# Reading mutations at a nanobody interface with an HMA domain

The starting design is a nanobody that lays its CDR3 loop along a strand of its target, an HMA domain-containing protein from Cytophagales. Every structure and binding effect here is computed, not measured.

Target sequence: MDKQIKFKTNVKCGACVAGITPAMDNLKAKHWEVDLTSPDRILTVQGEIKPEEIKAALDRSGYKGESI

Starting nanobody: QVQLQESGGGLVQAGGSLRLSCAASGHTFDVYAFGWFRQAPGKEREFVGAIIWGSGSTSYADSVKDRFTISRDNAKNTVYLEMNNLKPEDTAVYYCAASARITNRLRDESAYNYWGQGTQVTVSS

Predicted complex (target, then binder):
């Protein structure tokens, strides 16, 4: 029902991520999060959001990401 | 693994103040935020407030806004909950929690990876 899209990212630490929050909030996703316990720093996005929109938001934040 | 230990709970009269502590140990490098939750007898556990560790930015449930303050001590890996003007309805077990997820949903229990055992706060009238 709800789509869930995952990206591997190069997000490093929780304190370093001020820029990602505005970009992710602008997507108007139902939910998003970055799992810092994952070595791949998995970004999960739920909602009617296309992978290319997520990639663009990561790029604007200065991060890299790869759809899984 | 992150371990959390709450302390500072007890009995206090209505209108009084109390400060809870949450000491964190283990792999705290990956912690994004700390949260405080509480559970009164016969009720579901509810959000109290959260602090984003890196920035110090805080947020609070409406029921405690302006009465409770969350602060941190980076050197001690400790988060505090300062509770002022306490009311009998504040009586609950208070839990400290830590999130290793960057998210805008810190009010949600599912955002938190690690939990303390809880400390009892009782407010008498």
């Amino acid at each position: 029902m709800d789509k869930q899209i995952k990206f591997k990212t190069n997000v490093k630490c929780g304190a370093c991520v001020a820029g990602i929050t505005p970009a992710m909030d602008n997507l108007k996703a139902k939910h998003w999060e970055v799992d810092l316990t994952s070595p791949d720093r998995i970004l999960t996005v739920q909602g009617e959001i296309k992978p290319e929109e997520i990639k663009a938001a990561l790029d604007r934040s200065g991060y890299k990401g790869e759809s899984i | 693994q992150v371990q959390l230990q709450e302390s500072g709970g007890g009995l206090v009269q209505a209108g009084g103040s109390l400060r809870l502590s949450c000491a964190a140990s283990g792999h705290t490098f990956d912690v994004y935020a700390f949260g405080w939750f509480r559970q009164a007898p016969g009720k579901e556990r509810e959000f109290v407030g959260a602090i984003i560790w890196g920035s110090g930015s805080t947020s609070y449930a409406d029921s405690v806004k302006d009465r409770f303050t969350i602060s941190r001590d980076n050197a001690k890996n400790t988060v505090y909950l300062e509770m002022n003007n306490l009311k009998p309805e504040d009586t609950a077990v208070y839990y400290c929690a830590a999130s290793a997820r960057i998210t805008n949903r810190l009010r949600d229990e599912s955002a938190y990876n690690y939990w303390g055992q809880g400390t009892q706060v009782t407010v008498s009238s």

Numbering is sequential along each chain, with no antibody scheme. In CDR3, A100 and I102 form backbone hydrogen bonds with target L36 and V34, respectively, and I102 nestles among target V17, W32, V34 and L36. Binder R101 forms a salt bridge with target E33, N104 hydrogen-bonds to target D25, and R105 rests on target H31.

In CDR1, F29 meets target C13 and Y32 meets target G14, while D30 lies against target L36 and pairs with target R41. Each variant is made from the template, meaning the best design so far, and all mutations are in the binder.

## A100->P/R101->T/R105->S

Problem: Is the A100->P/R101->T/R105->S variant predicted to bind the target more strongly?

Solution: No, it appears to bind more weakly, and it cannot be placed reliably on the target. Proline lacks a backbone NH and could disturb pairing with target L36, while threonine cannot keep the salt bridge to target E33. Neither explanation is tested alone.

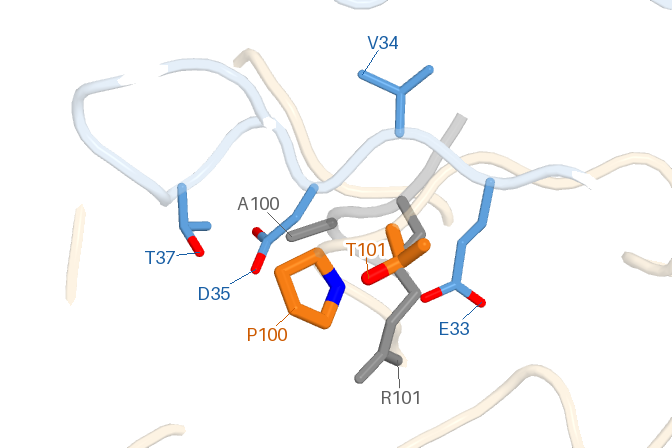
A100->P/R101->T beside target E33, V34, D35 and T37, with old side chains gray, new ones orange and target residues blue. These views use one predicted model apiece and draw its polar contacts as dashes; the text counts only contacts that most of the models share.

## G54->S/R101->Y/R105->S

Problem: What does G54->S/R101->Y/R105->S do to predicted affinity?

Solution: It raises it, and this variant becomes the template. S54 in CDR2 settles against target A15, which glycine only grazed. Y101 gives up the salt bridge but lies across target E33 and D35, and S105 replaces packing on target H31 with a hydrogen bond.

Binder N104 also leaves target D25 for target H31 and the backbone of W32, while binder Y32 loosens from target G14. Closer pairing with the strand may explain the gain, but no single mutation can take credit here.

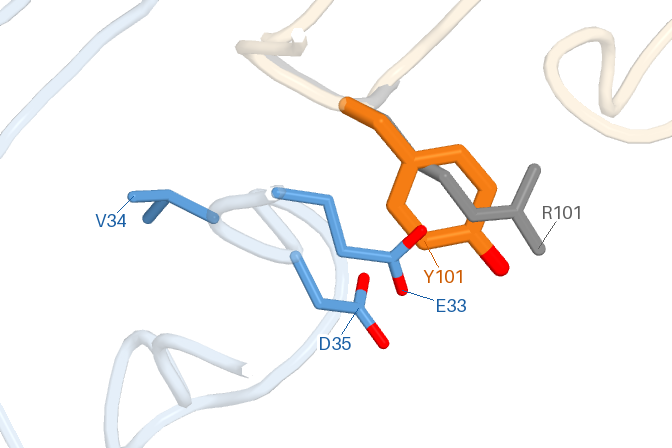
R101->Y beside target E33, V34 and D35.

## A111->Q

Problem: Is the A111->Q variant expected to be a stronger binder?

Solution: Yes, stronger. Alanine at this CDR3 position makes no lasting contact, whereas glutamine reaches target H31 and hydrogen-bonds to target E33. Its length and amide tip seem well suited to this polar face of the strand. Q111 joins the template.

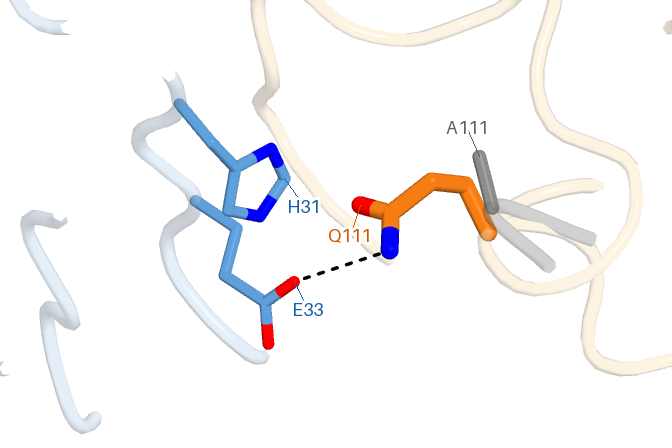
A111->Q with target H31 and E33.

## D30->E

Problem: Is the D30->E variant predicted to bind more tightly?

Solution: No, it appears comparable, so the template keeps D30. The longer acid loses the salt bridge to target R41 and only brushes target L36 and T37, while binder F29 leaves target C13. These CDR1 contacts may therefore contribute little.

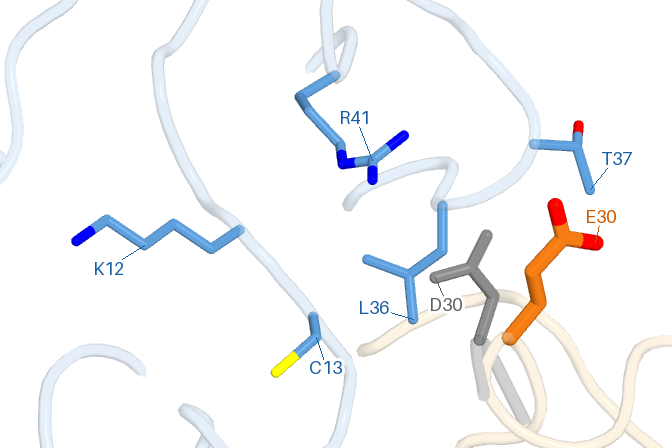
D30->E near target C13, L36, T37 and R41.

## D30->A/T103->H/Y114->K

Problem: What does D30->A/T103->H/Y114->K do to computed affinity?

Solution: It lowers it sharply, leaving no trustworthy bound structure. In the template, T103 in CDR3 hydrogen-bonds to the backbone of target W32 and touches target E33, while Y114 merely skims target T37. Since the D30 salt bridge seems dispensable, T103->H is a reasonable suspect, though the effects cannot be separated.

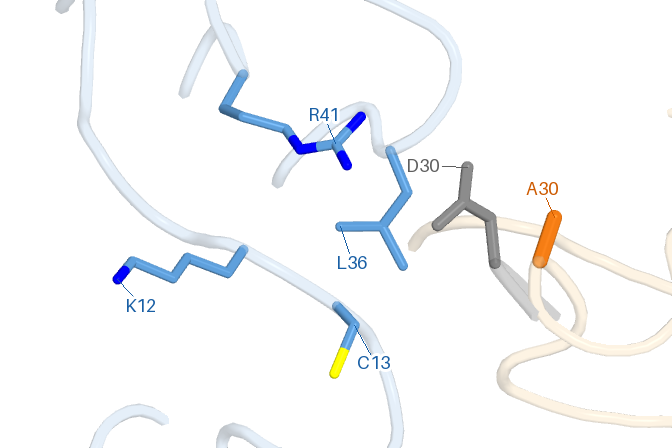
D30->A, overlaid on the template's pose, near target K12, C13, L36 and R41.

## N104->S

Problem: Is the N104->S variant modelled as a stronger binder?

Solution: No, as a much weaker one. Serine keeps the hydrogen bonds to the backbone of target W32 and trades packing on target H31 for a hydrogen bond. However, neighbouring binder T103 loses its own bond to target W32. Asparagine may help hold this stretch of CDR3 in position.

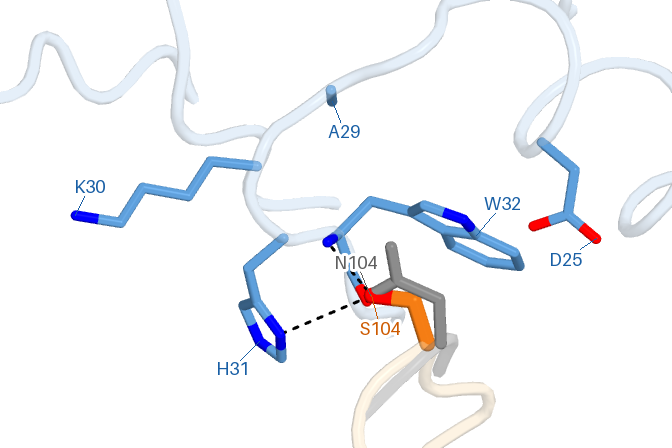
N104->S among target A29, K30, H31 and W32.

## Y32->N

Problem: Is the Y32->N variant predicted to bind the target more strongly?

Solution: Yes, it appears to bind far more strongly, and it becomes the template. Tyrosine only grazes target G14 and T21, and asparagine sits just as lightly by target G14, V17 and L36. Elsewhere, binder I102 gains contact with target C16, although binder F29 and S54 lose their packing on target C13 and A15. The smaller CDR1 residue may let I102 seat better against the helix.

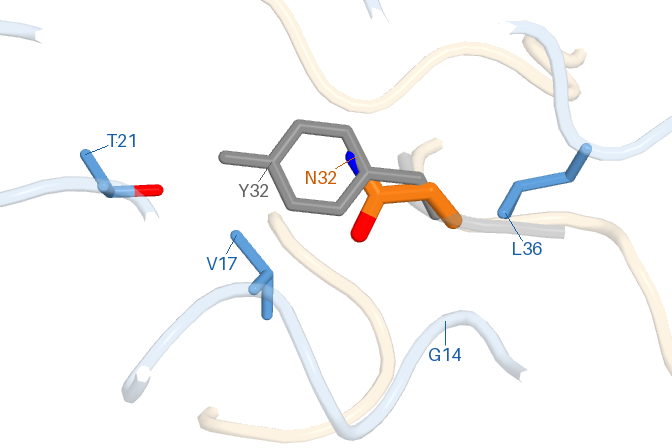
Y32->N near target G14, V17, T21 and L36.

## N32->H

Problem: What does N32->H do to the binder's predicted affinity?

Solution: It lowers it. Histidine presses against target V17, which asparagine only brushes, but binder I102 loses target C16. The ring seems to gain its own contact at the expense of a more useful one.

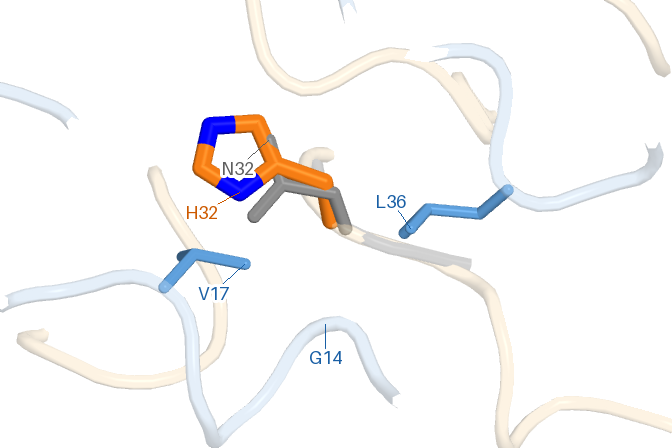
N32->H beside target G14, V17 and L36.

## I102->F/S105->G/Y114->W

Problem: Is the I102->F/S105->G/Y114->W variant expected to be a stronger binder?

Solution: No, far weaker, and its placement is uncertain. In the template, I102 fills a hydrophobic patch formed by target C16, V17, I20, W32 and L36, where phenylalanine may be too bulky. Glycine also removes the hydroxyl that bonds to target H31. Any of the mutations could contribute.

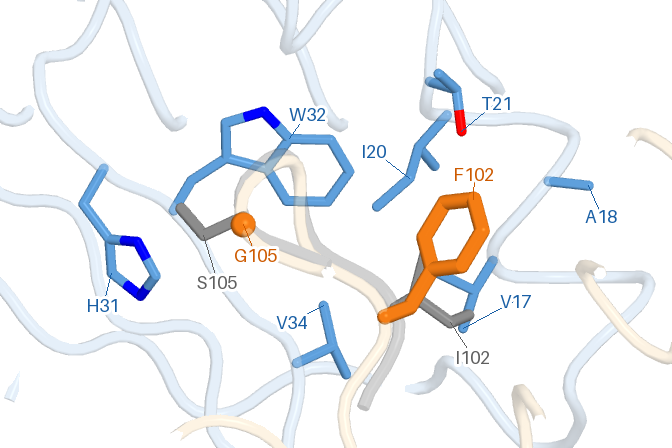
I102->F/S105->G with target V17, I20, H31, W32 and V34.

## T103->V

Problem: Is the T103->V variant predicted to bind more tightly?

Solution: No, it appears to bind much more weakly, and no dependable pose emerges. Valine has nearly threonine's shape, with a methyl in place of the hydroxyl. That points to the hydroxyl's bond with the backbone of target W32 as the likely requirement.

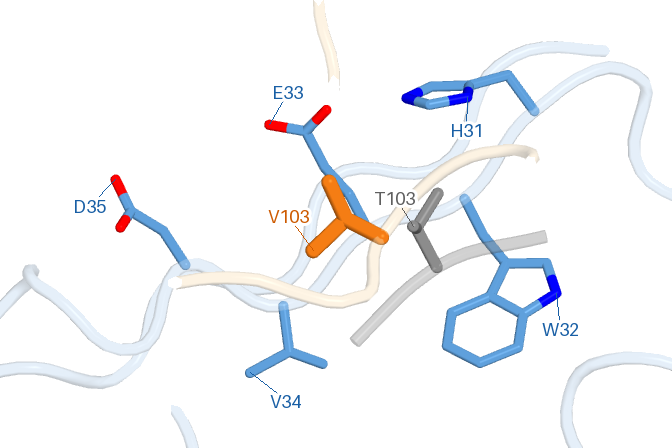
T103->V, superimposed on the template's pose, beside target H31, W32 and E33.

## I102->T/N104->G/S105->P

Problem: What does I102->T/N104->G/S105->P do to modelled affinity?

Solution: It lowers it greatly, with no credible complex to inspect. Threonine brings polarity to the hydrophobic patch, glycine loosens the backbone that pairs with target W32, and proline cannot supply serine's bond to target H31. Each is a plausible cause, but none is isolated.

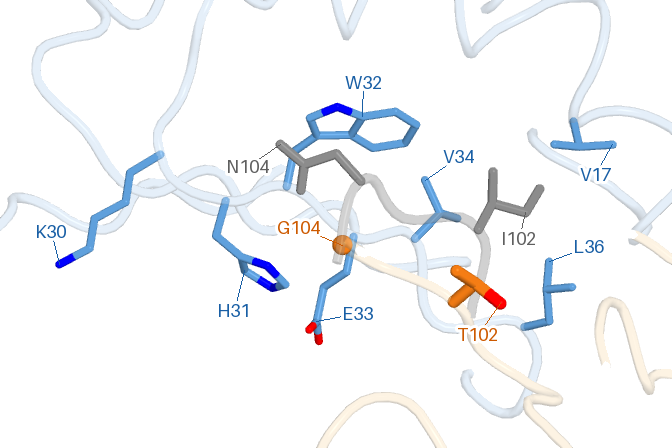
I102->T/N104->G, overlaid on the template's pose, near target V17, H31, W32, V34 and L36.

## T103->I

Problem: Is the T103->I variant a stronger binder in the predictions?

Solution: No, it is far weaker and finds no convincing position on the target. Like valine, isoleucine is branched but has no hydroxyl to offer the backbone of target W32. Extra hydrophobic surface apparently cannot replace that bond.

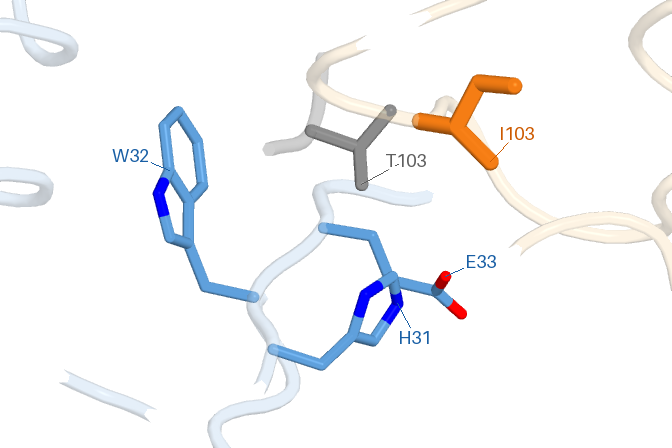
T103->I with target H31, W32 and E33.

## Y101->R

Problem: Is the Y101->R variant predicted to bind the target more strongly?

Solution: No, it appears to bind more weakly. Arginine restores the salt bridge to target E33 but gives up contact with target D35. This reversal isolates one of the earlier combined mutations, and it suggests that a ring spanning both acids serves better than a flexible positive side chain.

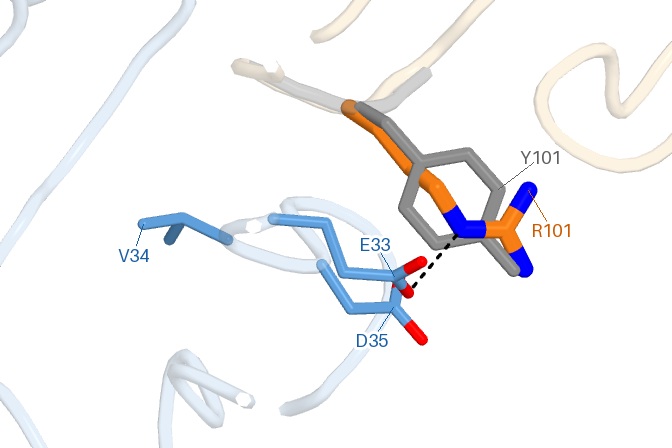
Y101->R beside target E33, V34 and D35.

## S105->Q

Problem: What does S105->Q do to computed affinity?

Solution: It lowers it steeply. Glutamine lies against target H31 and bonds to the backbone of target K30, and binder F29 regains target C13. However, serine's hydrogen bond to target H31 disappears, as does the template's bond from N104 to the backbone of target A29. The longer side chain may shift its neighbour.

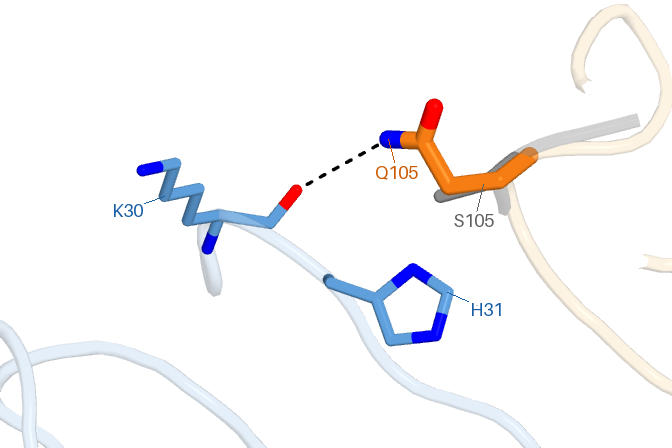
S105->Q near target K30 and H31.

## N32->Y/Y101->K/N113->D

Problem: Is the N32->Y/Y101->K/N113->D variant expected to be a stronger binder?

Solution: No, much weaker. With tyrosine back in CDR1, binder I102 loses target C16. K101 touches target E33 but misses D35, and binder position 113 makes no stable contact either way. The earlier single mutations make the changes at 32 and 101 likely contributors, in unknown shares.

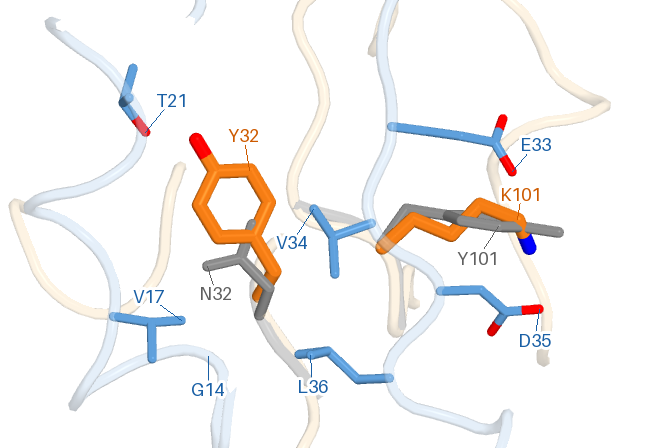
N32->Y/Y101->K with target G14, V17, T21, E33 and D35.

## I102->V

Problem: Is the I102->V variant predicted to bind more tightly?

Solution: No, it appears to bind far more weakly. Valine keeps the backbone bond to target V34 and still meets target W32 and L36, but it falls short of target C16, V17 and I20. Isoleucine's one extra carbon seems to let it bridge the strand and the helix.

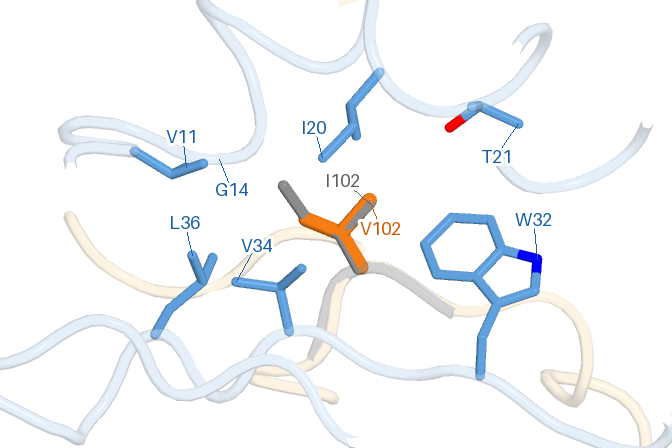
I102->V among target I20, W32, V34 and L36.

## S105->T

Problem: What does S105->T do to predicted affinity?

Solution: It lowers it sharply. Threonine keeps the hydrogen bond to target H31 and even adds packing there, so the contacts do not explain the loss. Its branched side chain might strain the loop.

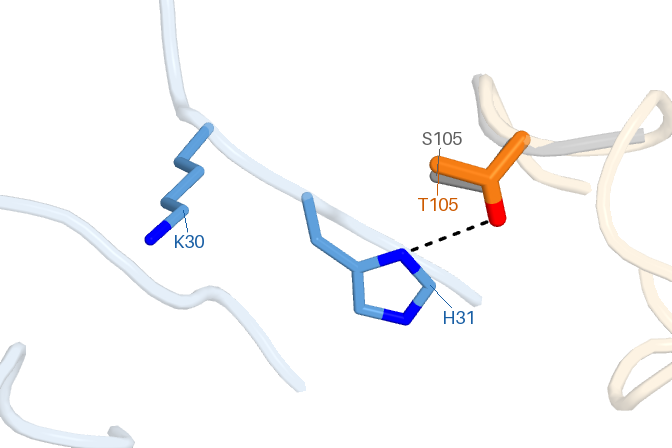
S105->T beside target K30 and H31.

## N32->E

Problem: Is the N32->E variant modelled as a stronger binder?

Solution: No, as a weaker one. Glutamate sits more firmly than asparagine against target G14 and V17, yet binder I102 again loses target C16. Tyrosine and histidine share that loss, which suggests size matters more than charge here.

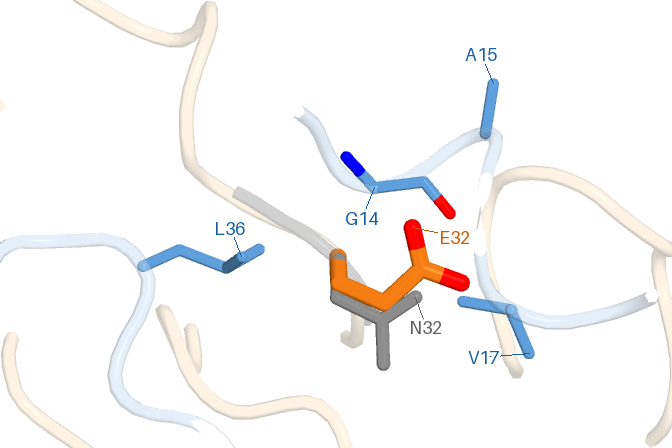
N32->E near target G14, A15, V17 and L36.

## S105->V

Problem: Is the S105->V variant predicted to bind the target more strongly?

Solution: No, it appears to bind much more weakly. Valine rests on target H31 without a hydrogen bond. Because threonine keeps that bond and also fares badly, the position probably needs serine's small size, and a hydroxyl alone is not enough.

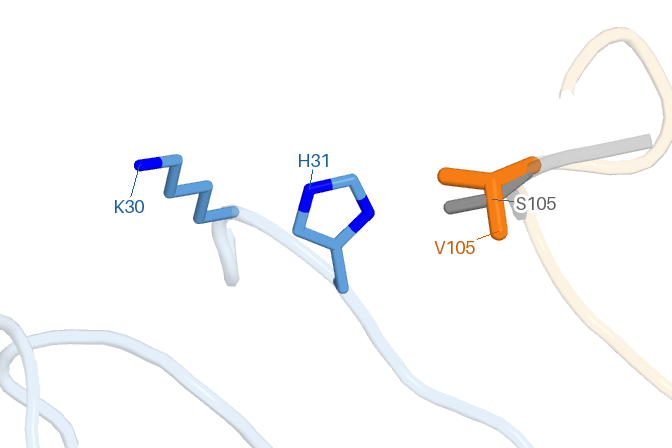
S105->V with target K30 and H31.

## Y32->N/G54->S/R101->Y/R105->S/A111->Q

The best design overall carries these five mutations. It is predicted to bind far more strongly than the starting nanobody, and its interface is modelled with confidence.

Final sequence: QVQLQESGGGLVQAGGSLRLSCAASGHTFDVNAFGWFRQAPGKEREFVGAIIWSSGSTSYADSVKDRFTISRDNAKNTVYLEMNNLKPEDTAVYYCAASAYITNSLRDESQYNYWGQGTQVTVSS

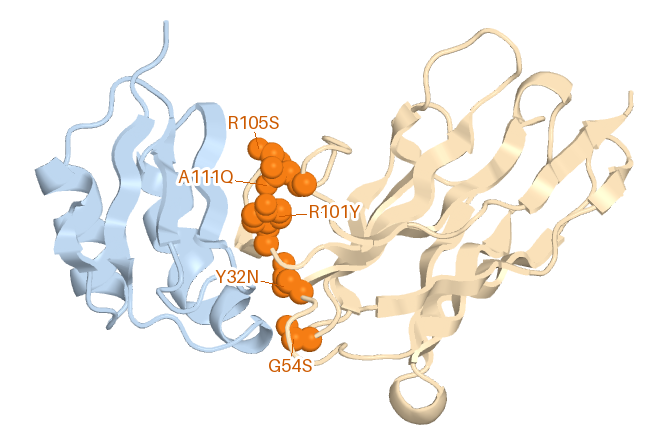
The final complex, with the target pale blue, the binder pale orange and side chains that differ from the start as orange spheres.

## What this target wants from a binder

The predictions favor a CDR3 whose backbone, at binder positions 100, 102 and 104, pairs with target L36, V34 and W32. Isoleucine at 102 supplies the hydrophobic anchor between helix and strand. Threonine at 103 and asparagine at 104 add side-chain hydrogen bonds to the target's backbone.

On the strand's polar face, they favor tyrosine at binder 101 across target E33 and D35, a small serine at 105 bonded to target H31, and glutamine at 111 reaching target H31 and E33. In CDR1, a compact asparagine at 32 seems to leave room for the anchor. Binder position 30 accepts either acid, and S54 has no separately demonstrated benefit.

The changes to avoid, by these predictions, are shortening binder I102 or N104, replacing T103 with a hydrophobic residue, and enlarging N32 or S105. An added contact or salt bridge is unlikely to help if it costs CDR3 its close fit.